Mutating a minibinder against an FtsK gamma domain-containing protein

The target is an FtsK gamma domain-containing protein from Paenibacillus.

Target sequence, possibly a single domain: MNEITQEYIDDSIKKANGIYDEIVGKAKSNGVIYVEWVMRTFSVNWYGASYVIERMEDEGLCGSWQKEGYRKMF

Starting binder, the first parent: SAKKMLKLFLQNFMSAFYYDPEDALDFILILQPVFNAMQGVDEKIKKKVSELLDKAITIAKKAVQEGAENWEKDREKVEDEIDKVLEKV

All structures and binding changes here are computed predictions, not measurements.

Variant 1. With phenylalanine in place of the binder's Tyr18, is predicted binding stronger or weaker? Result: neither; about equal. Both rings reach from the binder's first helix to target loop residues Lys67 and Glu68, so the hydroxyl appears dispensable. The parent stays.

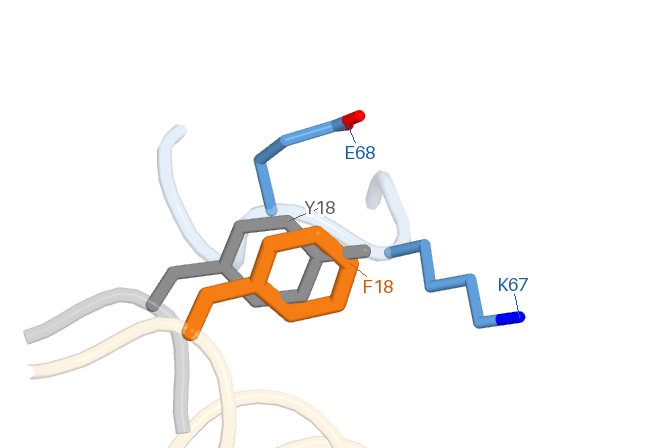
Phenylalanine (orange) in place of binder Tyr18 (gray), with target Lys67 and Glu68 (blue). These views use one predicted model apiece and draw its polar contacts as dashes; only those that persist from model to model count as bonds in the text.

Variant 2. If you try valine in place of the binder's Ala37, what do you anticipate? Result: essentially no change in predicted binding. Either residue, on the second helix, rests against target Ile4. Contacts appear elsewhere, including a hydrogen bond from binder Tyr19 to target Glu36, but bring no clear benefit, and the mutation is dropped.

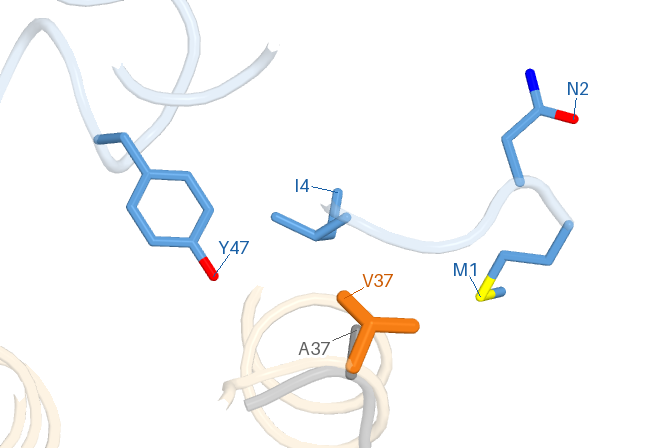
Valine in place of binder Ala37, with target Asn2, Ile4 and Tyr47.

Variant 3. True or false: glutamate in place of both Met5 and Tyr18, with arginine in place of Met14, costs the binder some binding. Result: false; predicted binding is retained. Along the first helix, Glu5 largely gives up methionine's contact with target Trp46 and Tyr47, Arg14 still meets target Trp65, and Glu18 keeps only target Glu68. Binder Val34 gains contact with target Tyr47, perhaps compensating. The parent is unchanged.

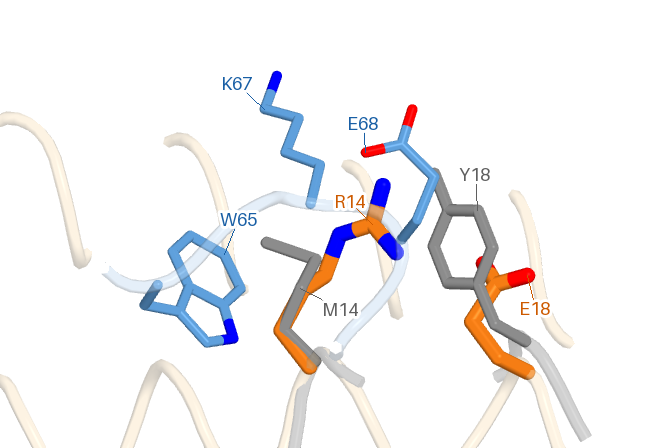
Glutamate and arginine in place of binder Tyr18 and Met14, with target Trp65, Lys67 and Glu68.

Variant 4. How is binding affected by asparagine in place of the binder's Tyr18? Result: hardly at all, the prediction says. Asparagine trades the ring's packing against target Lys67 for hydrogen bonds to the backbone of target Lys67 and Glu68. The exchange looks even, and tyrosine stays.

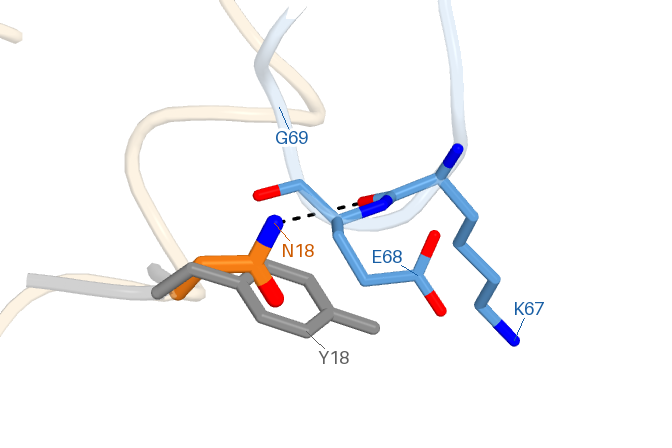
Asparagine in place of binder Tyr18, with target Lys67, Glu68 and Gly69.

Variant 5. Stronger or weaker: which describes predicted binding with tryptophan in place of the binder's Tyr18? Result: neither. The larger ring touches target Glu68 but no longer Lys67. Extra aromatic surface seems to add nothing beside this loop, so the parent stands.

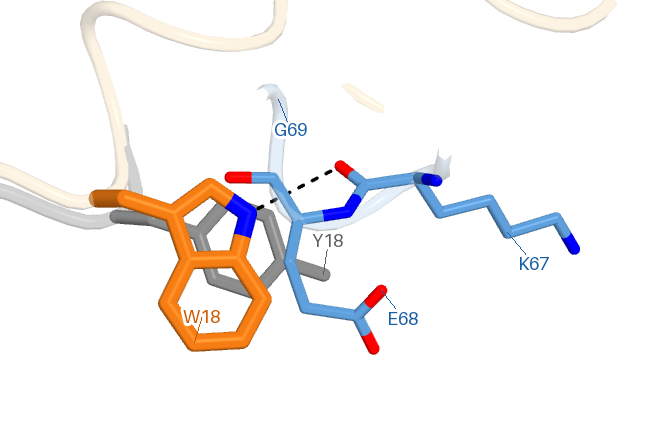
Tryptophan in place of binder Tyr18, with target Lys67, Glu68 and Gly69.

Variant 6. What do you expect from a binder with histidine in place of Lys4 and serine in place of both Tyr18 and Ala37? Result: much the same computed binding. On the first helix, His4 hydrogen-bonds to target Glu54, which lysine only grazes. Binder Ser18 keeps target Glu68 but loses Lys67, and binder Ser37 still meets target Ile4. None is carried forward.

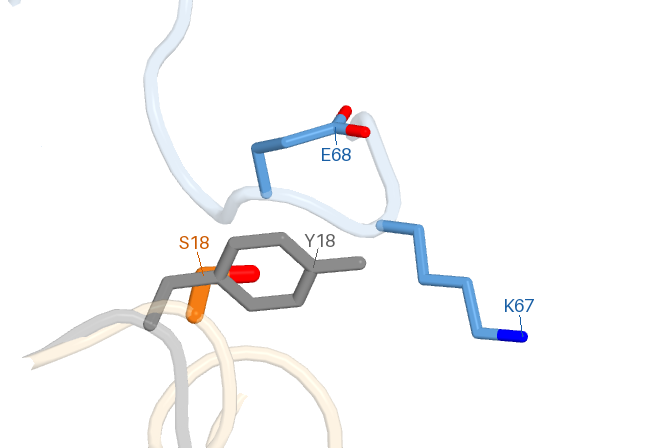
Serine in place of binder Tyr18, with target Lys67 and Glu68.

Variant 7. True or false: methionine in place of the binder's Asn12 costs binding. Result: true, predicted binding falls. In the parent, this first-helix asparagine sits against target Val35 and Trp46 and hydrogen-bonds to the latter. Longer, nonpolar methionine is a poor substitute for that bond, but the variant cannot be placed reliably on the target, so the explanation is tentative. Asparagine stays.

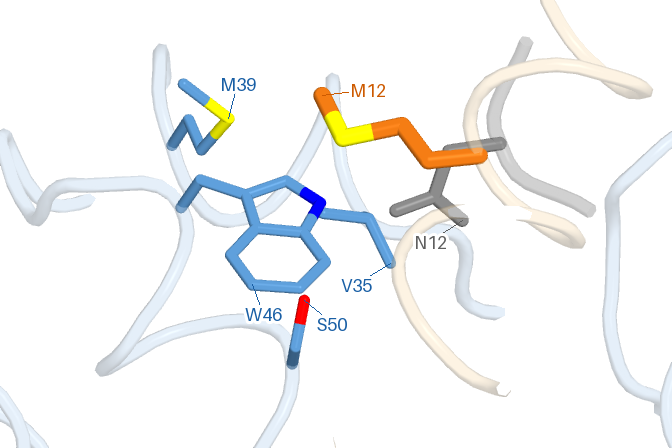
Methionine in place of binder Asn12, with target Val35, Met39, Trp46 and Ser50.

Variant 8. What does glutamate in place of the binder's Ser15 do to binding? Result: little, as modelled. This first-helix position keeps its hydrogen bond to target Trp65 and adds packing against target Trp65 and Gly69, while binder Asn12 loses packing against target Trp46. The parent keeps serine.

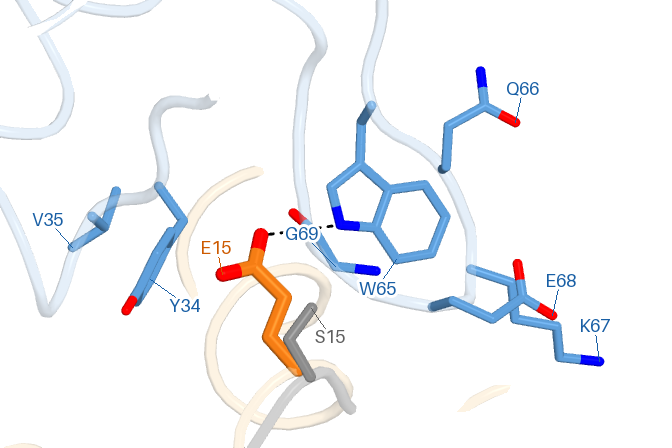
Glutamate in place of binder Ser15, with target Tyr34, Val35 and Trp65 through Gly69.

Variant 9. Pick the word for binding with phenylalanine in place of the binder's Met5: stronger or weaker? Result: far stronger, by prediction. The ring keeps methionine's contacts with target Trp46 and Tyr47 and also reaches target Ile9, probably filling this hydrophobic patch more fully. Elsewhere, binder Met38 meets target Trp46, and binder Tyr19 and Gln39 hydrogen-bond to target Glu36 and Glu3, respectively. This variant becomes the parent.

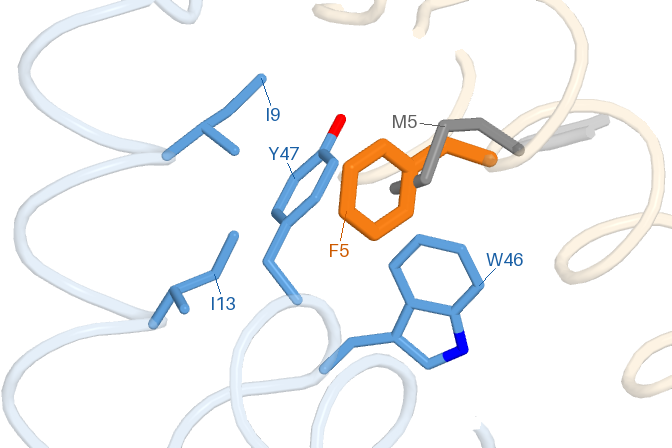
Phenylalanine in place of binder Met5, with target Ile9, Ile13, Trp46 and Tyr47.

Variant 10. What outcome do you anticipate from leucine in place of the binder's Gln11, threonine in place of Met14 and isoleucine in place of Leu31? Result: a large decline in predicted binding. Positions 11 and 14 still touch target Trp65, but the backbone hydrogen bond from position 11 disappears, as does a salt bridge between binder Asp83 and target Lys67. Position 31, on the second helix, only skims target Trp46 either way. The lost polar contacts may matter, but no single mutation can be blamed. All are discarded.

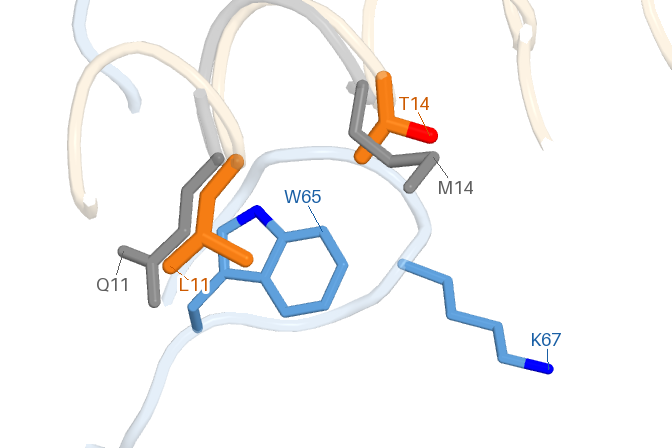
Leucine and threonine in place of binder Gln11 and Met14, with target Trp65 and Lys67.

Variant 11. True or false: aspartate in place of the binder's Phe9 sacrifices some binding. Result: false; modelled binding holds. Small, charged aspartate still contacts target Trp46 from the first helix, suggesting that the ring is not essential here. Contacts elsewhere are both gained and lost, and the parent stays.

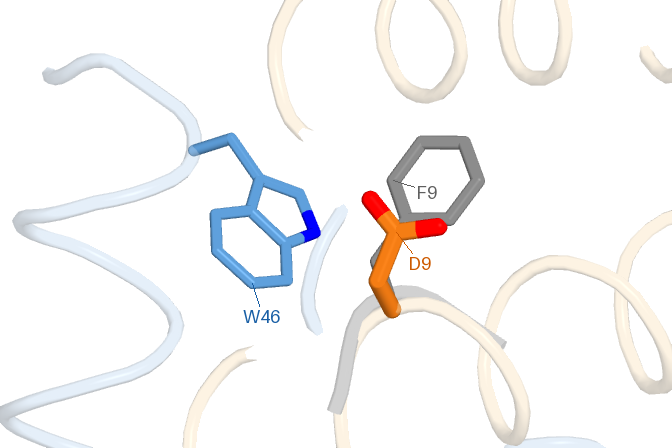
Aspartate in place of binder Phe9, with target Trp46.

Variant 12. How does binding respond to leucine in place of the binder's Phe9? Result: positively, in the prediction. Leucine lies against target Trp46 just as phenylalanine does. Binder Leu31 now joins it, binder Phe27 reaches target Val35, and binder Gln39 hydrogen-bonds to the backbone of target Ile4. A smaller side chain that remains hydrophobic may let the second helix settle closer. This is the new parent.

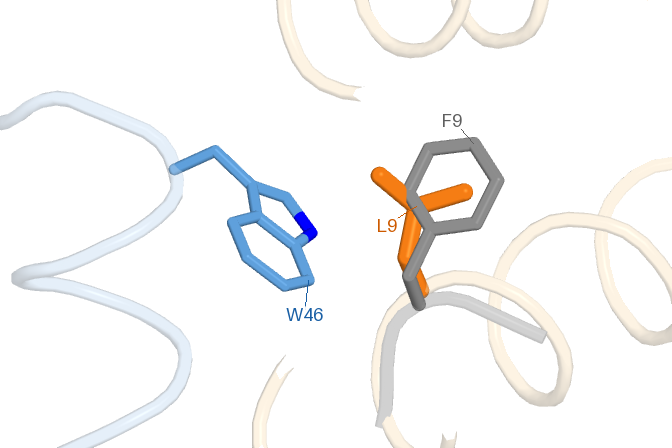
Leucine in place of binder Phe9, with target Trp46.

Variant 13. Is binding stronger or weaker with asparagine in place of the binder's Phe5, phenylalanine in place of Leu31 and glutamate in place of Gln39? Result: predicted to be far weaker. Binder Asn5 loses target Ile9 and Tyr47 and scarcely reaches Trp46, which binder Phe31 still contacts. In a binder loop, Glu39 gives up target Glu3 and Ile4, possibly through charge repulsion. Either loss could contribute, and the parent is retained.

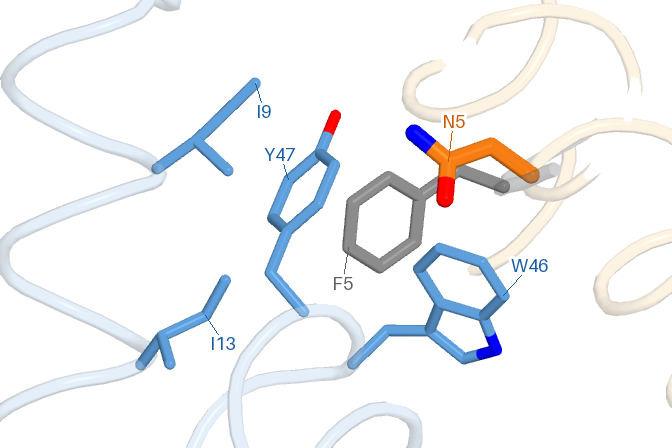
Asparagine in place of binder Phe5, with target Ile9, Ile13, Trp46 and Tyr47.

Variant 14. Suppose the binder has methionine in place of Phe5, lysine in place of Tyr18 and isoleucine in place of Val34: what follows? Result: a steep fall in computed binding. Of the ring's three target partners, methionine keeps only Trp46. Lysine loses target Lys67, and binder Ser15 loses hydrogen bonds to that loop's backbone, while isoleucine preserves contact with target Trp46 and Tyr47. Variant 9 makes position 5 the likeliest cause, though it is not isolated here. None is kept.

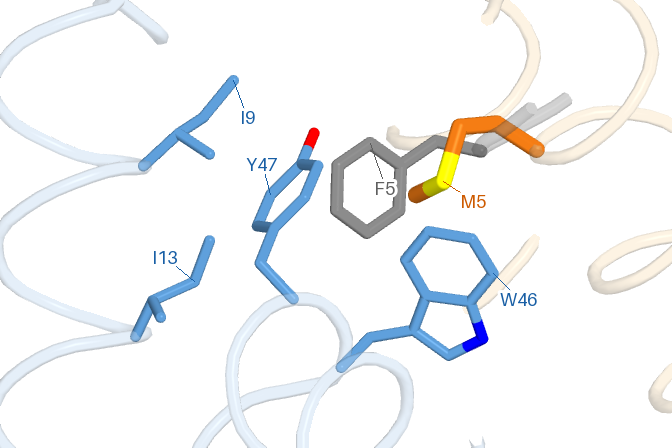
Methionine in place of binder Phe5, with target Ile9, Ile13, Trp46 and Tyr47.

Variant 15. True or false: glutamate in place of both Phe5 and Asn12, with lysine in place of Gln11, weakens the binder's hold. Result: true, predicted binding drops. Binder Glu5 hardly engages the hydrophobic patch, while Lys11 preserves the contacts with target Trp65. Binder Glu12 hydrogen-bonds to the backbone of target Val35 instead of to Trp46, and binder Ser15 loses its bonds to the target loop's backbone. These effects cannot be separated. The parent stands.

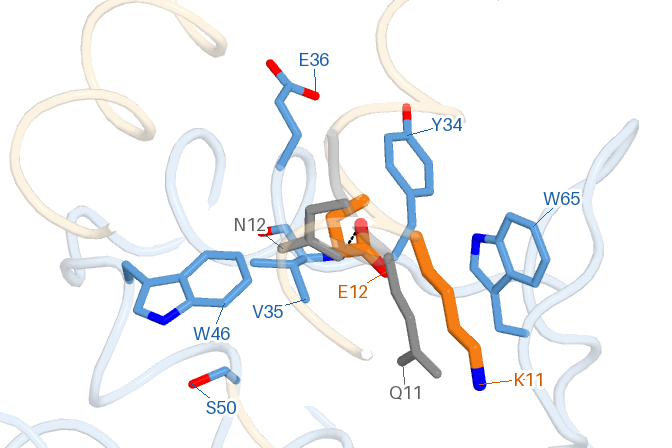
Glutamate and lysine in place of binder Asn12 and Gln11, with target Val35, Trp46 and Trp65.

Variant 16. How is binding affected by aspartate in place of the binder's Asn12 and phenylalanine in place of both Met14 and Leu53? Result: predicted binding improves. Aspartate, close to asparagine in size, keeps the contact with target Val35 and the hydrogen bond to target Trp46. Binder Phe14 extends beyond target Trp65 to Lys67, while binder Phe53, on the third helix, makes no lasting target contact. The broader packing at position 14 is a plausible cause, but credit belongs to the set, which becomes the parent.

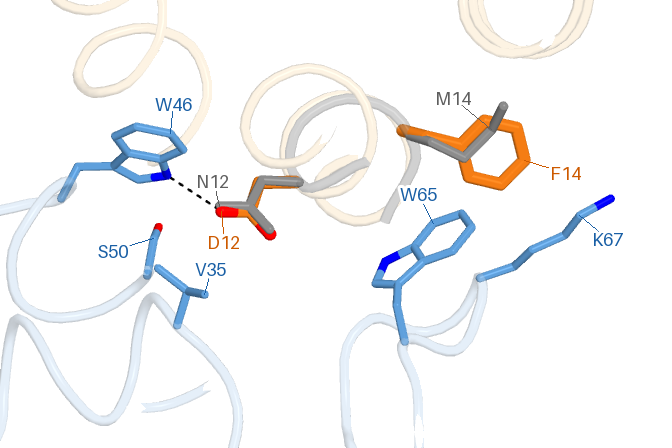
Aspartate and phenylalanine in place of binder Asn12 and Met14, with target Val35, Trp46, Trp65 and Lys67.

Variant 17. If you try arginine in place of the binder's Asp12, what do you expect? Result: a large predicted loss of binding. Arginine gains a salt bridge to target Glu36 and a hydrogen bond to the backbone of target Gly69, but abandons the bond to target Trp46. Binder Ser15 also loses its own bond to Gly69. The long side chain seems to disrupt an arrangement suited to a short one, so aspartate stays.

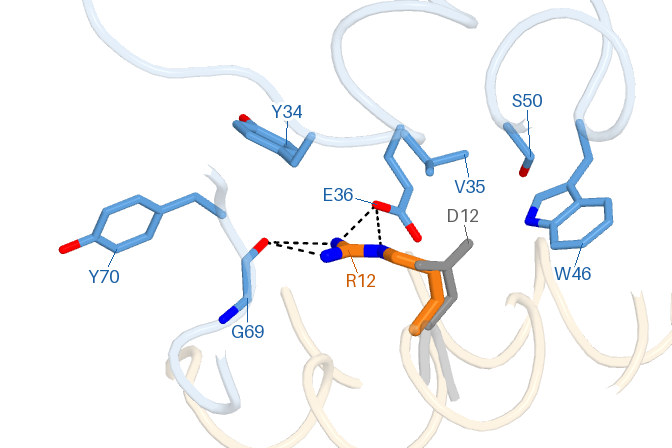
Arginine in place of binder Asp12, with target Val35, Glu36, Trp46 and Gly69.

Variant 18. Stronger or weaker: what is predicted for binding with isoleucine in place of the binder's Val34? Result: neither; about equal. Both side chains meet target Trp46 and Tyr47 from the second helix, and the extra carbon finds no new partner. The parent keeps valine.

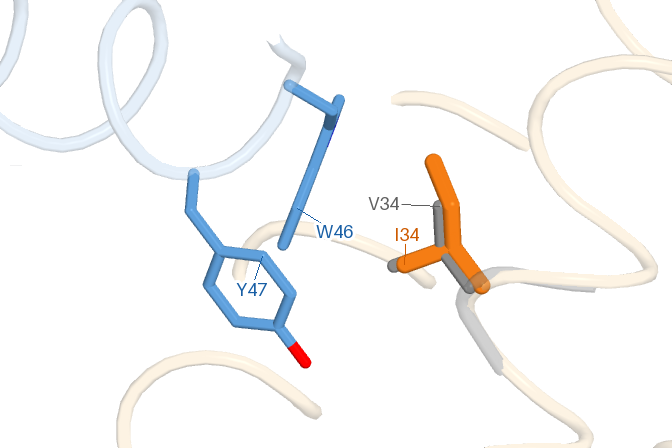
Isoleucine in place of binder Val34, with target Trp46 and Tyr47.

The best design is variant 16, with a confidently modelled interface and predicted binding far better than the starting binder's. It carries phenylalanine in place of Met5, Met14 and Leu53, leucine in place of Phe9, and aspartate in place of Asn12.

Final sequence: SAKKFLKLLLQDFFSAFYYDPEDALDFILILQPVFNAMQGVDEKIKKKVSELFDKAITIAKKAVQEGAENWEKDREKVEDEIDKVLEKV

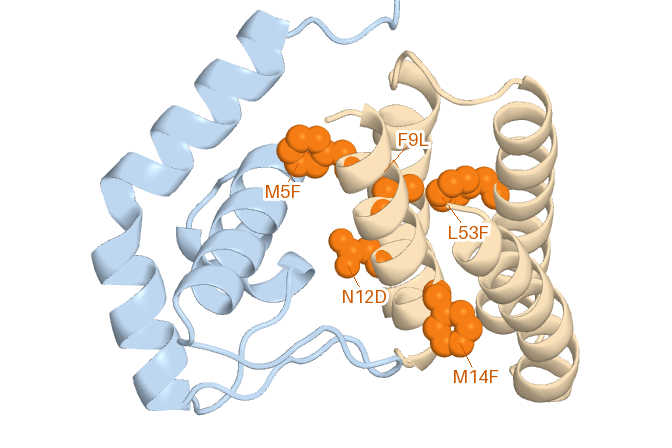
The final complex, with the target pale blue, the binder pale orange and its mutated side chains as orange spheres.

What does this target want from a binder? The predictions favor hydrophobic packing around target Trp46 and Tyr47. The clearest preference is for phenylalanine at binder position 5, where it also reaches target Ile9. Leucine is favored at position 9, supported by binder Leu31 and either valine or isoleucine at 34.

At binder position 12, they favor a short hydrogen-bond acceptor for target Trp46, either aspartate or asparagine. Binder Gln11, Phe14 and Ser15 hold the target loop from Trp65 to Gly69, although the benefit of Phe14 is seen only together with Asp12 and Phe53. Positions 18 and 37 tolerate every single mutation tried in the starting binder.

The predictions argue against long side chains at position 12, against giving up the ring at position 5, and against combinations that strip hydrogen bonds from the target's Trp65 loop. New contacts alone are a poor guide: even an added salt bridge can accompany a large predicted loss.